Researcher: How does a nanobody grip a site where exposed strand backbone and greasy side chains sit among charged groups? The target is subtilisin inhibitor 1, from Pentapetalae.

Target sequence: MAENQETKLSQQHPPESNPSLLPSAKTTWPELVGLTAEEAERKIKEDFPRAEIQVILPDCFVTMDFKQDRVRLYVDGFGKVARIPRIG

Starting nanobody: QVQLQESGGGLVQAGSSLRLACAATGSISSIYSMGWYRQAPGKQRGMVAIITSDGSTVYADSVKGRFTISRDNAKNTVYLQMNSLKPEDTATYYCHAGTDEPVGELMRWKTYWGQGTQVTVSS

Backbone model:
């Protein structure tokens, strides 16, 4: 798996990382705590359409890497988002 | 291996206040967040308020402006100050904790619940 991904071709993530805008580079979504993962995903995609959503169930393991286009949704045993979602 | 113990529930009249406390023991250094959920009979358990290790807080819409969550790091205890209580706040209130524990090169997400404390608000 060498480079798990690829990457260069797709360089770090879309070239237009939008340096010009910035204005609303939202990176956290505290308002989504308590929603189901499905509802939270829809709202994140309104702000960040290319987000790669990863739902993390209790007792699951995750890697300690950082990805600019990933948002993890950690849920409780009822399927509800249990910590503030954020890019990483 | 986190244990949570709630206290502070009770029977009060509408308009009154109560303060719940939840003390955490055990592997507390891995706690990422703590908070309160509640469940009335026949309903699903729902989030009330959460505070994360960086101090950020989140509240359910039905309690904003009336409830305040806070944390005393020296005692590993979170509090829920509940003001202007209404009959619809009647429920069993459960403390919740989420932990991030490193295991090798991975992190493990786990959640823990207290036993619950009853809050009953009469009209």
């Amino acid at each position: 798996m060498a480079e798990n991904q690829e990457t260069k071709l797709s360089q770090q993530h879309p070239p237009e990382s939008n340096p010009s805008l910035l204005p609303s580079a939202k990176t956290t979504w505290p308002e989504l705590v308590g929603l189901t993962a499905e509802e939270a995903e829809r709202k994140i995609k309104e702000d960040f359409p290319r987000a790669e959503i990863q739902v993390i169930l209790p007792d699951c393991f995750v890697t300690m890497d950082f990805k600019q286009d990933r948002v993890r949704l950690y849920v409780d045993g009822f399927g509800k988002v249990a910590r503030i979602p954020r890019i990483g | 291996q986190v244990q949570l113990q709630e206290s502070g529930g009770g029977l009060v009249q509408a308009g009154s206040s109560l303060r719940l406390a939840c003390a955490a023991t055990g592997s507390i250094s891995s706690i990422y967040s703590m908070g309160w959920y509640r469940q009335a009979p026949g309903k699903q358990r729902g989030m009330v308020a959460i505070i994360t290790s960086d101090g950020s807080t989140v509240y359910a819409d039905s309690v904003k402006g009336r409830f305040t969550i806070s944390r005393d790091n020296a005692k590993n205890t979170v509090y829920l100050q509940m003001n202007s209580l209404k009959p619809e706040d009647t429920a069993t209130y459960y403390c919740h904790a989420g932990t991030d524990e490193p295991v090798g090169e991975l992190m493990r997400w786990k959640t823990y619940w207290g036993q619950g404390t009853q809050v009953t608000v009469s009209s």

Modeller: It has to cover the nonpolar surface while giving partners to the polar groups it buries. All structures and binding changes here are predictions, not measurements. Numbering runs sequentially along each chain, without an antibody scheme. Changes are always in the nanobody, and each round builds on the best design so far.

Researcher: Suppose someone swaps in p.Tyr32Arg/p.Lys110Arg. Tyr32 in CDR1 rests on target Arg83, and Lys110 in CDR3 on target Asp59. Is that an upgrade?

Modeller: Yes, a predicted upgrade, and both carry forward. Arg32 only grazes Arg83, while Arg110 forms a salt bridge with Asp59. Arginine pairs well with carboxylates, which may help, but this round cannot divide the credit.

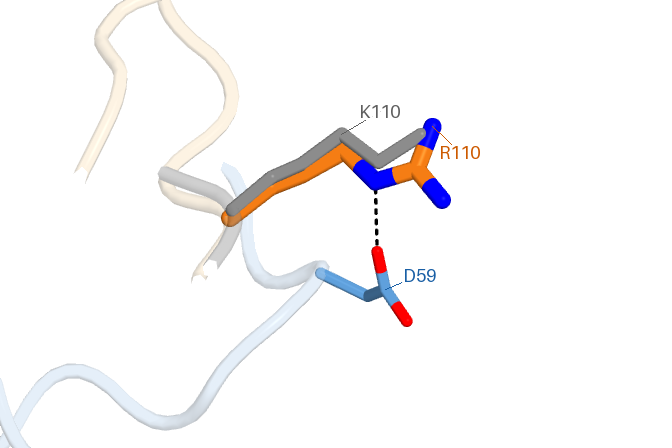
The change p.Lys110Arg beside target Asp59, with the old side chain gray, the new one orange and target residues blue. Here and below, any dashes link polar atoms that lie close in one sampled model; the text counts only contacts that most of the models share.

Researcher: Arg108 in CDR3 lies against target Asp59 and Phe61. Does p.Arg108Tyr improve binding?

Modeller: No, it is predicted to bind worse, so Arg108 stays. Tyrosine keeps both neighbours, hydrogen-bonds to Asp59 and reaches target Cys60. Those added contacts leave the decline unexplained.

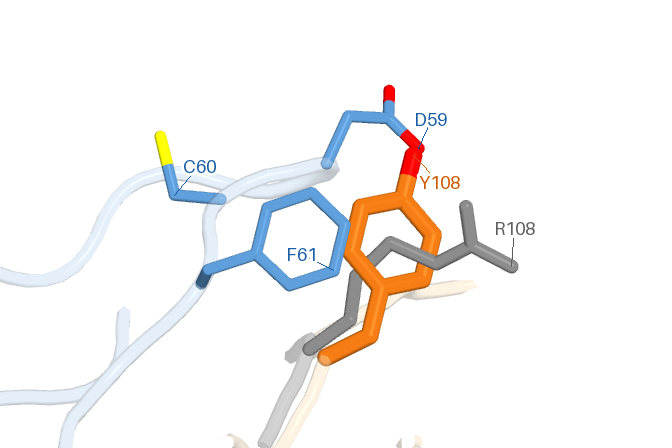
The change p.Arg108Tyr with target Asp59, Cys60 and Phe61.

Researcher: Would p.Asp54Ser/p.Leu106Phe be preferred? Asp54 in CDR2 brushes target Arg86, and Leu106 in CDR3 covers target Phe61, Val62 and Thr63.

Modeller: Neither design is predicted to bind better, so nothing is adopted. Ser54 has no lasting contact. Phe106 covers the same residues as leucine, suggesting the ring adds little.

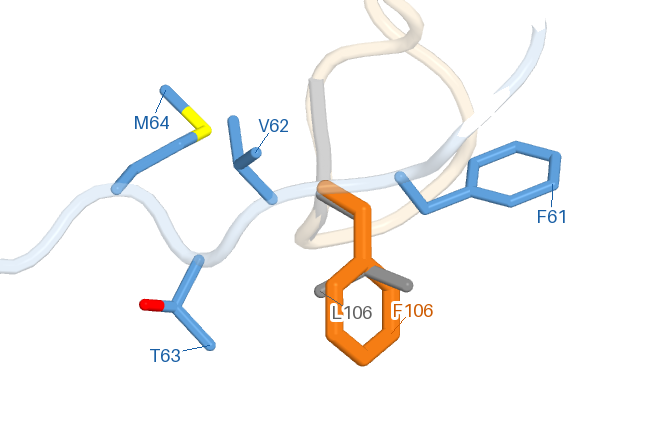
The change p.Leu106Phe with target Phe61 through Met64.

Researcher: Ile50 in CDR2 touches target Val33. With p.Ile50Phe/p.Leu106Phe, again replacing the leucine over target Phe61 to Thr63, which way does binding move?

Modeller: Probably nowhere; the prediction is flat, and neither is kept. Phe50 extends to target Ala82, Arg83 and Ile84, while Phe106 retains leucine's neighbours. Touching more residues evidently need not help.

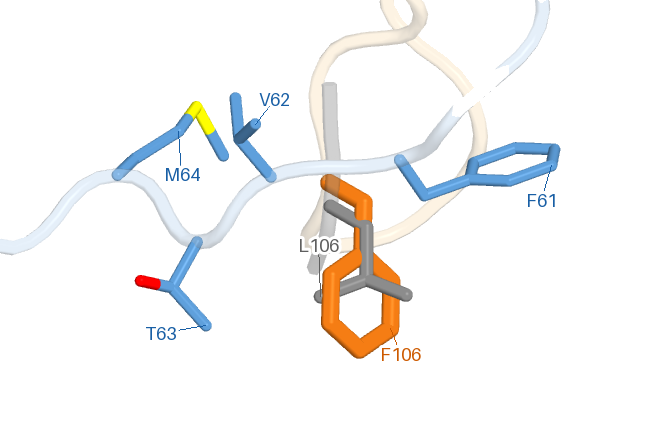
The change p.Leu106Phe against target Phe61, Val62, Thr63 and Met64.

Researcher: Met107 in CDR3 pairs backbone to backbone with target Val62 and leans on target Met64. Is p.Met107Leu likely to be stickier?

Modeller: Yes, it is predicted to be stickier, and it joins the best design so far. The contacts are unchanged, so they don't explain the gain. Leucine is less flexible and may give up less freedom on binding.

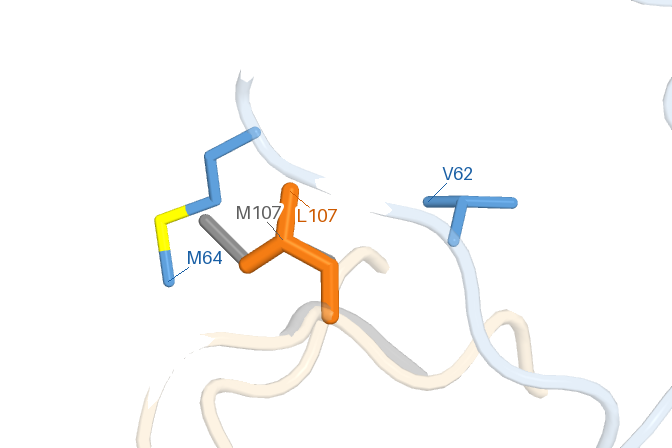
The change p.Met107Leu with target Val62 and Met64.

Researcher: Leu106 now touches target Phe61 and Thr63, while Leu107 holds target Val62 and Met64. Would p.Leu106Ile/p.Leu107Ile be an upgrade?

Modeller: No, a predicted downgrade, so both leucines stay. Ile106 loses Thr63, while Ile107 keeps the backbone bond and Met64 and also presses on Val62. Adjacent side chains branching near the backbone may constrain the loop, though neither change is isolated.

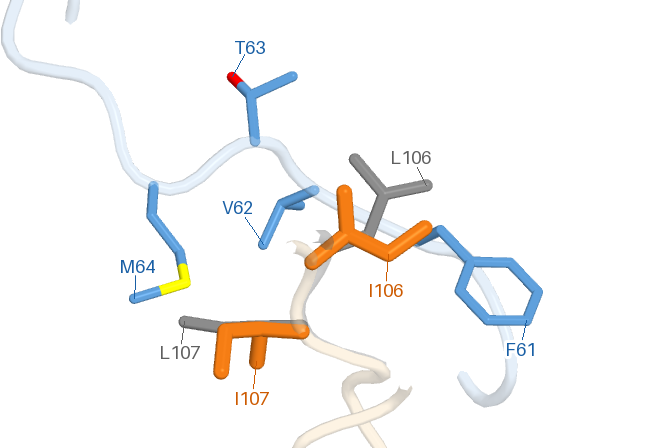
The changes p.Leu106Ile/p.Leu107Ile with target Phe61 through Met64.

Researcher: In CDR3, Gly104 skims target Met64, and Arg108 meets target Asp59 and Phe61. Does p.Gly104Ile/p.Arg108Asn bind better?

Modeller: No, it is predicted to bind far worse and is dropped. Its placement is too uncertain to describe contacts. The loop may need glycine's small size or flexibility, but Asn108 could also be responsible.

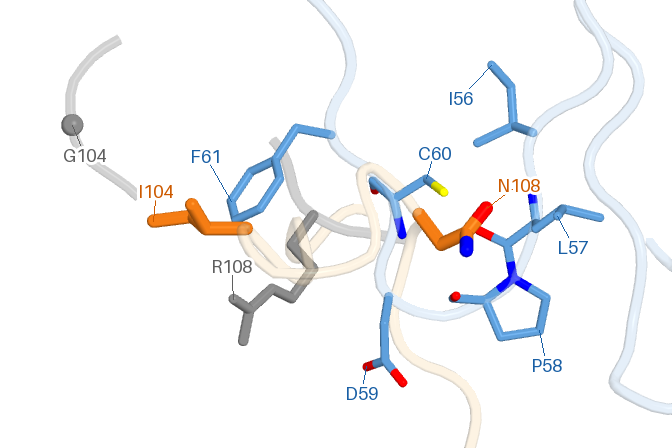
The changes p.Gly104Ile/p.Arg108Asn laid onto the earlier design's pose, with target Ile56 through Phe61.

Researcher: Ser33 in CDR1 hydrogen-bonds to the backbone of target Ala82, and Thr52 in CDR2 touches target Ile84. Would p.Ser33Thr/p.Thr52Glu be preferred?

Modeller: Yes, it is predicted to bind better, and both carry forward. Thr33 loses the hydrogen bond and just grazes Ala82. Glu52 keeps the Ile84 contact, hydrogen-bonds to its backbone and forms a salt bridge with target Arg86. That makes glutamate the likelier contributor, although it never appears as a lone change.

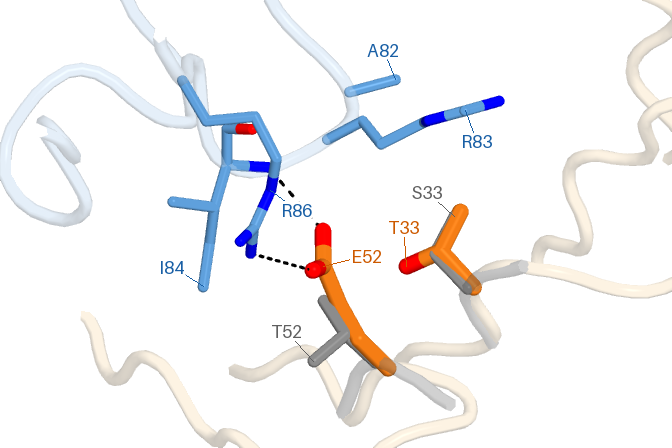
The changes p.Ser33Thr/p.Thr52Glu with target Ala82, Arg83, Ile84 and Arg86.

Researcher: Ser56 in CDR2 brushes target Ile84, and Leu107 engages target Val62 and Met64. Where does p.Ser56Met/p.Leu107Tyr take binding?

Modeller: Predicted binding stays level, so neither is retained. Met56 settles against Ile84, and Tyr107 preserves the backbone bond and Met64 contact. The added bulk seems to bring no net benefit.

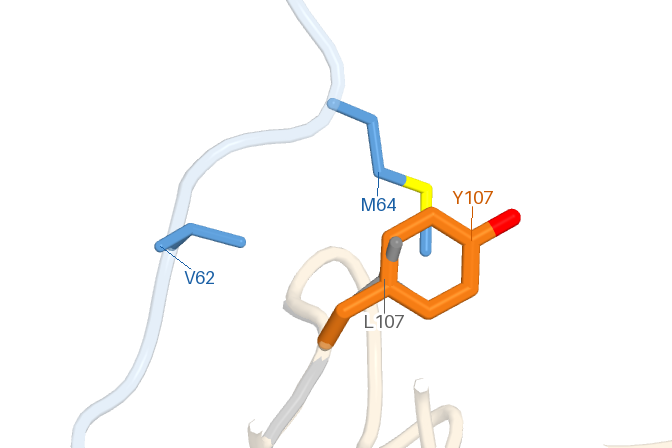
The change p.Leu107Tyr with target Val62 and Met64.

Researcher: Is p.Ile50Leu/p.Arg108Lys likely to be stickier? Ile50 rests on target Val33, and Arg108 on target Asp59 and Phe61.

Modeller: No, binding is expected to be unchanged, and both are set aside. Leu50 only skims Val33 and target Ala82 and Arg83. Lys108 keeps arginine's neighbours, plausibly because it too is long and flexible.

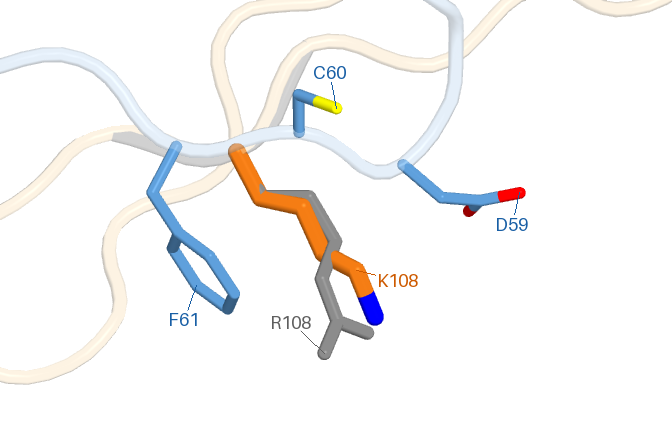
The change p.Arg108Lys with target Asp59, Cys60 and Phe61.

Researcher: Arg110 has its salt bridge to target Asp59. Suppose p.Arg110Lys goes in. Is that an upgrade?

Modeller: No, more of a wash in the prediction, so Arg110 stays. Lysine hardly reaches Asp59. The bridge therefore seems to add little here, perhaps because water competes for the charges.

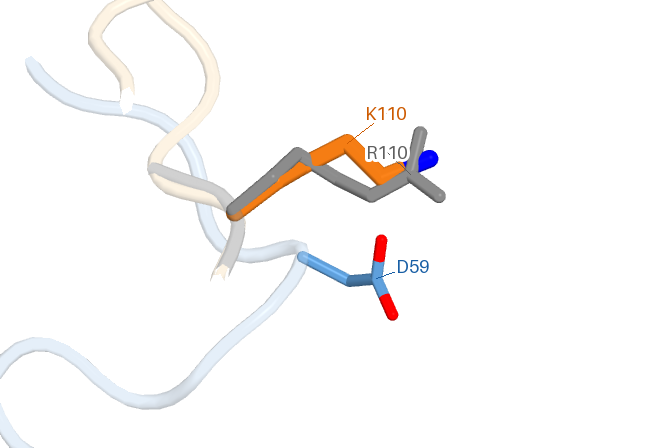
The change p.Arg110Lys beside target Asp59.

Researcher: Does p.Leu106Val/p.Arg108Ile improve binding? Leu106 touches target Phe61 and Thr63, and Arg108 target Asp59 and Phe61.

Modeller: No, predicted binding stays about the same, and neither is kept. Val106 retains only Phe61, and Ile108 only Asp59. Apparently neither the Thr63 contact nor a positive charge at 108 is essential.

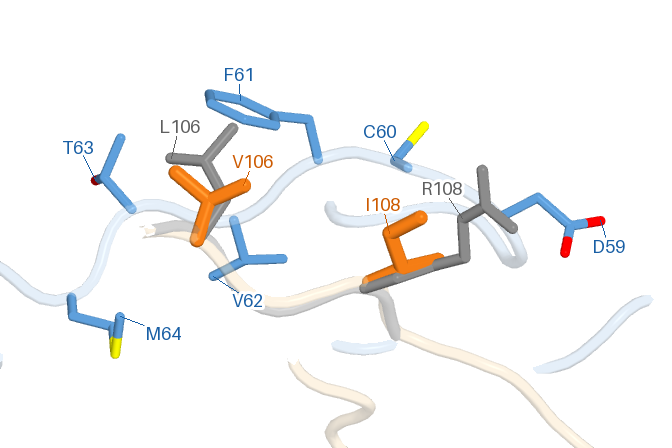
The changes p.Leu106Val/p.Arg108Ile with target Asp59 through Met64.

Researcher: In CDR1, Ile28 has no lasting target contact, and Arg32 now lies against target Arg83. Would p.Ile28Thr/p.Arg32Tyr be preferred?

Modeller: The prediction favors neither design, so nothing changes. Thr28 also makes no stable contact, and Tyr32 rests on Arg83. Either flat group, ring or guanidinium, can plausibly lie against an arginine.

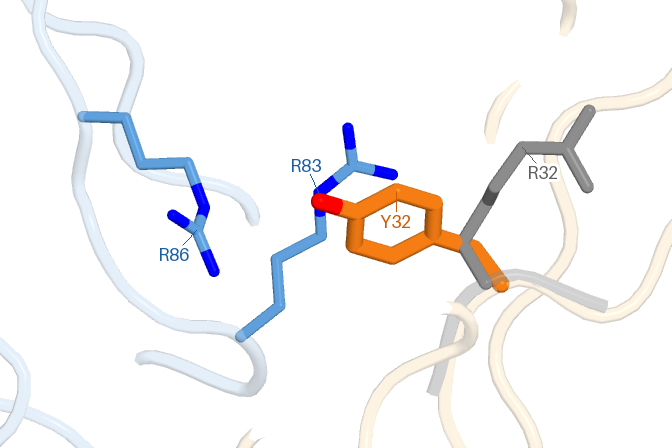
The change p.Arg32Tyr with target Arg83 and Arg86.

Researcher: Glu52 engages target Ile84 and Arg86. Trp109 in CDR3 sits among target Ile56, Tyr74, Ala82 and Arg83, and hydrogen-bonds to the backbone of target Asp59, Cys60 and Val75. Which way does p.Glu52Thr/p.Trp109Ser move binding?

Modeller: Far downward in the prediction, so both are discarded. Thr52 touches Ile84 but loses the hydrogen bond and salt bridge. Ser109 keeps only Tyr74 and the backbone bonds to Asp59 and Cys60. Framework Trp113 also leaves target Asp76 and Phe78. Removing the large indole probably costs much of the packing, but the glutamate is lost too.

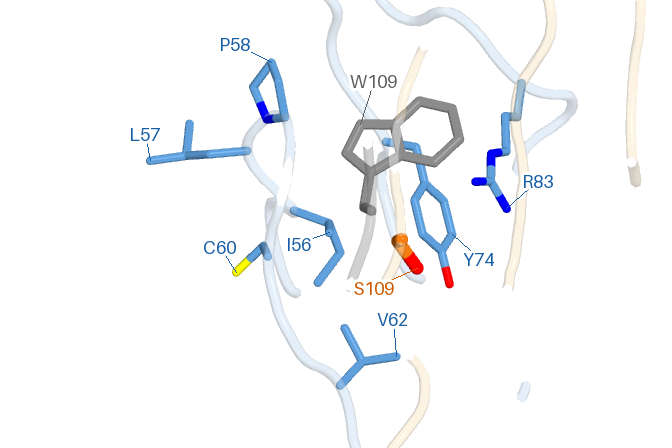
The change p.Trp109Ser with target residues including Ile56, Cys60, Tyr74 and Arg83.

Researcher: Is p.Leu106Trp, replacing the leucine on target Phe61 and Thr63, likely to be stickier?

Modeller: No, the prediction is about the same, so leucine remains. Tryptophan adds target Val62, but this position seems largely indifferent to size.

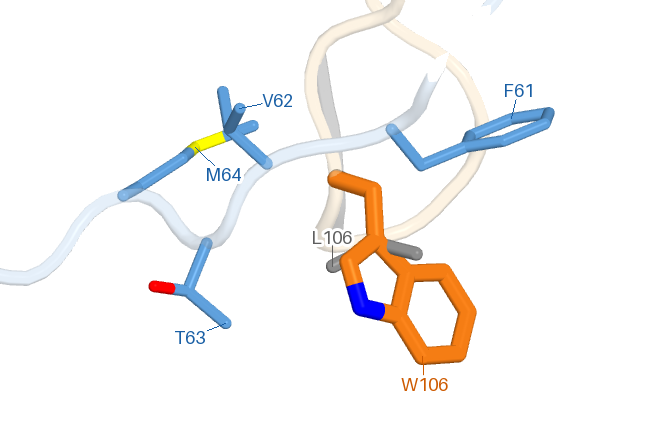
The change p.Leu106Trp with target Phe61 through Met64.

Researcher: Thr33 grazes target Ala82, and Asp54 grazes target Arg86. Would p.Thr33Ile/p.Asp54Ala be an upgrade?

Modeller: No, predicted binding holds level, and neither is adopted. Ile33 leans on target Arg83, and Ala54 has no lasting contact. Both positions appear peripheral.

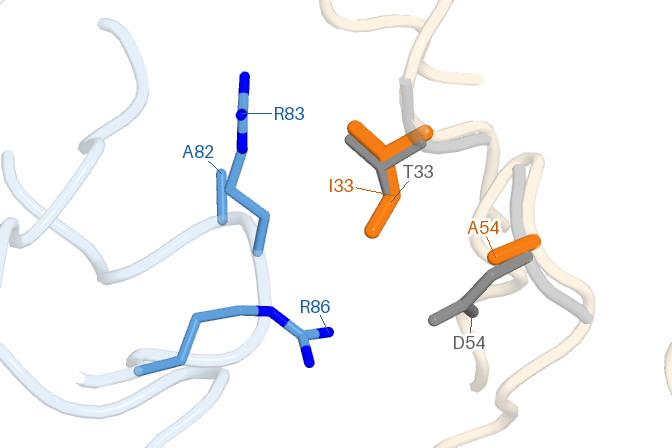
The changes p.Thr33Ile/p.Asp54Ala with target Ala82, Arg83 and Arg86.

Researcher: Which design comes out best overall?

Modeller: The one carrying p.Tyr32Arg/p.Ser33Thr/p.Thr52Glu/p.Met107Leu/p.Lys110Arg. It is predicted to bind far better than the start, with a confidently modelled interface.

Final nanobody: QVQLQESGGGLVQAGSSLRLACAATGSISSIRTMGWYRQAPGKQRGMVAIIESDGSTVYADSVKGRFTISRDNAKNTVYLQMNSLKPEDTATYYCHAGTDEPVGELLRWRTYWGQGTQVTVSS

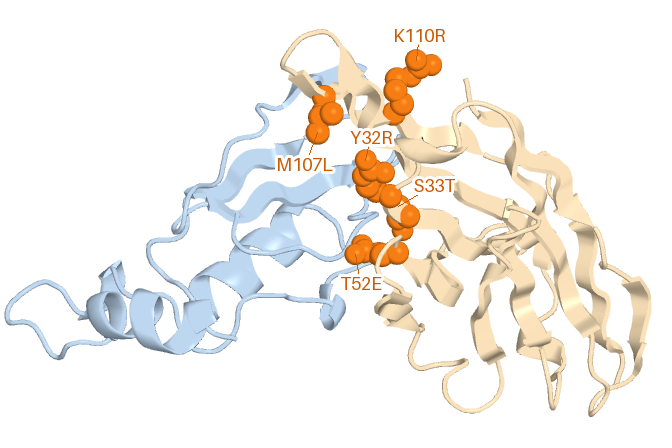
The final complex, with the target pale blue, the binder pale orange and side chains differing from the start as orange spheres.

Researcher: What does this target want from a binder?

Modeller: The predictions favor a CDR3 that pairs its backbone with target Asp59, Cys60 and Val62. They favor the large Trp109 among target Ile56, Tyr74, Ala82 and Arg83, and leucine at 107 against target Met64, the only gain isolated to a single change. In CDR2 they favor an acidic Glu52 reaching target Arg86 and the Ile84 backbone, though that evidence comes from paired changes.

Other modelled contacts go untested: binder Asp100 pairs with target Arg83, binder Met47 and Val58 cover target Val33, and binder Arg45 and Trp113 meet target Phe78. Binder positions 32, 33, 50, 54, 106 and 110 appear tolerant, and extra bulk at 50 or 106 brings no predicted gain.

The predictions argue against tyrosine at 108, isoleucines at both 106 and 107, Ile104 together with Asn108, and giving up Trp109 along with Glu52.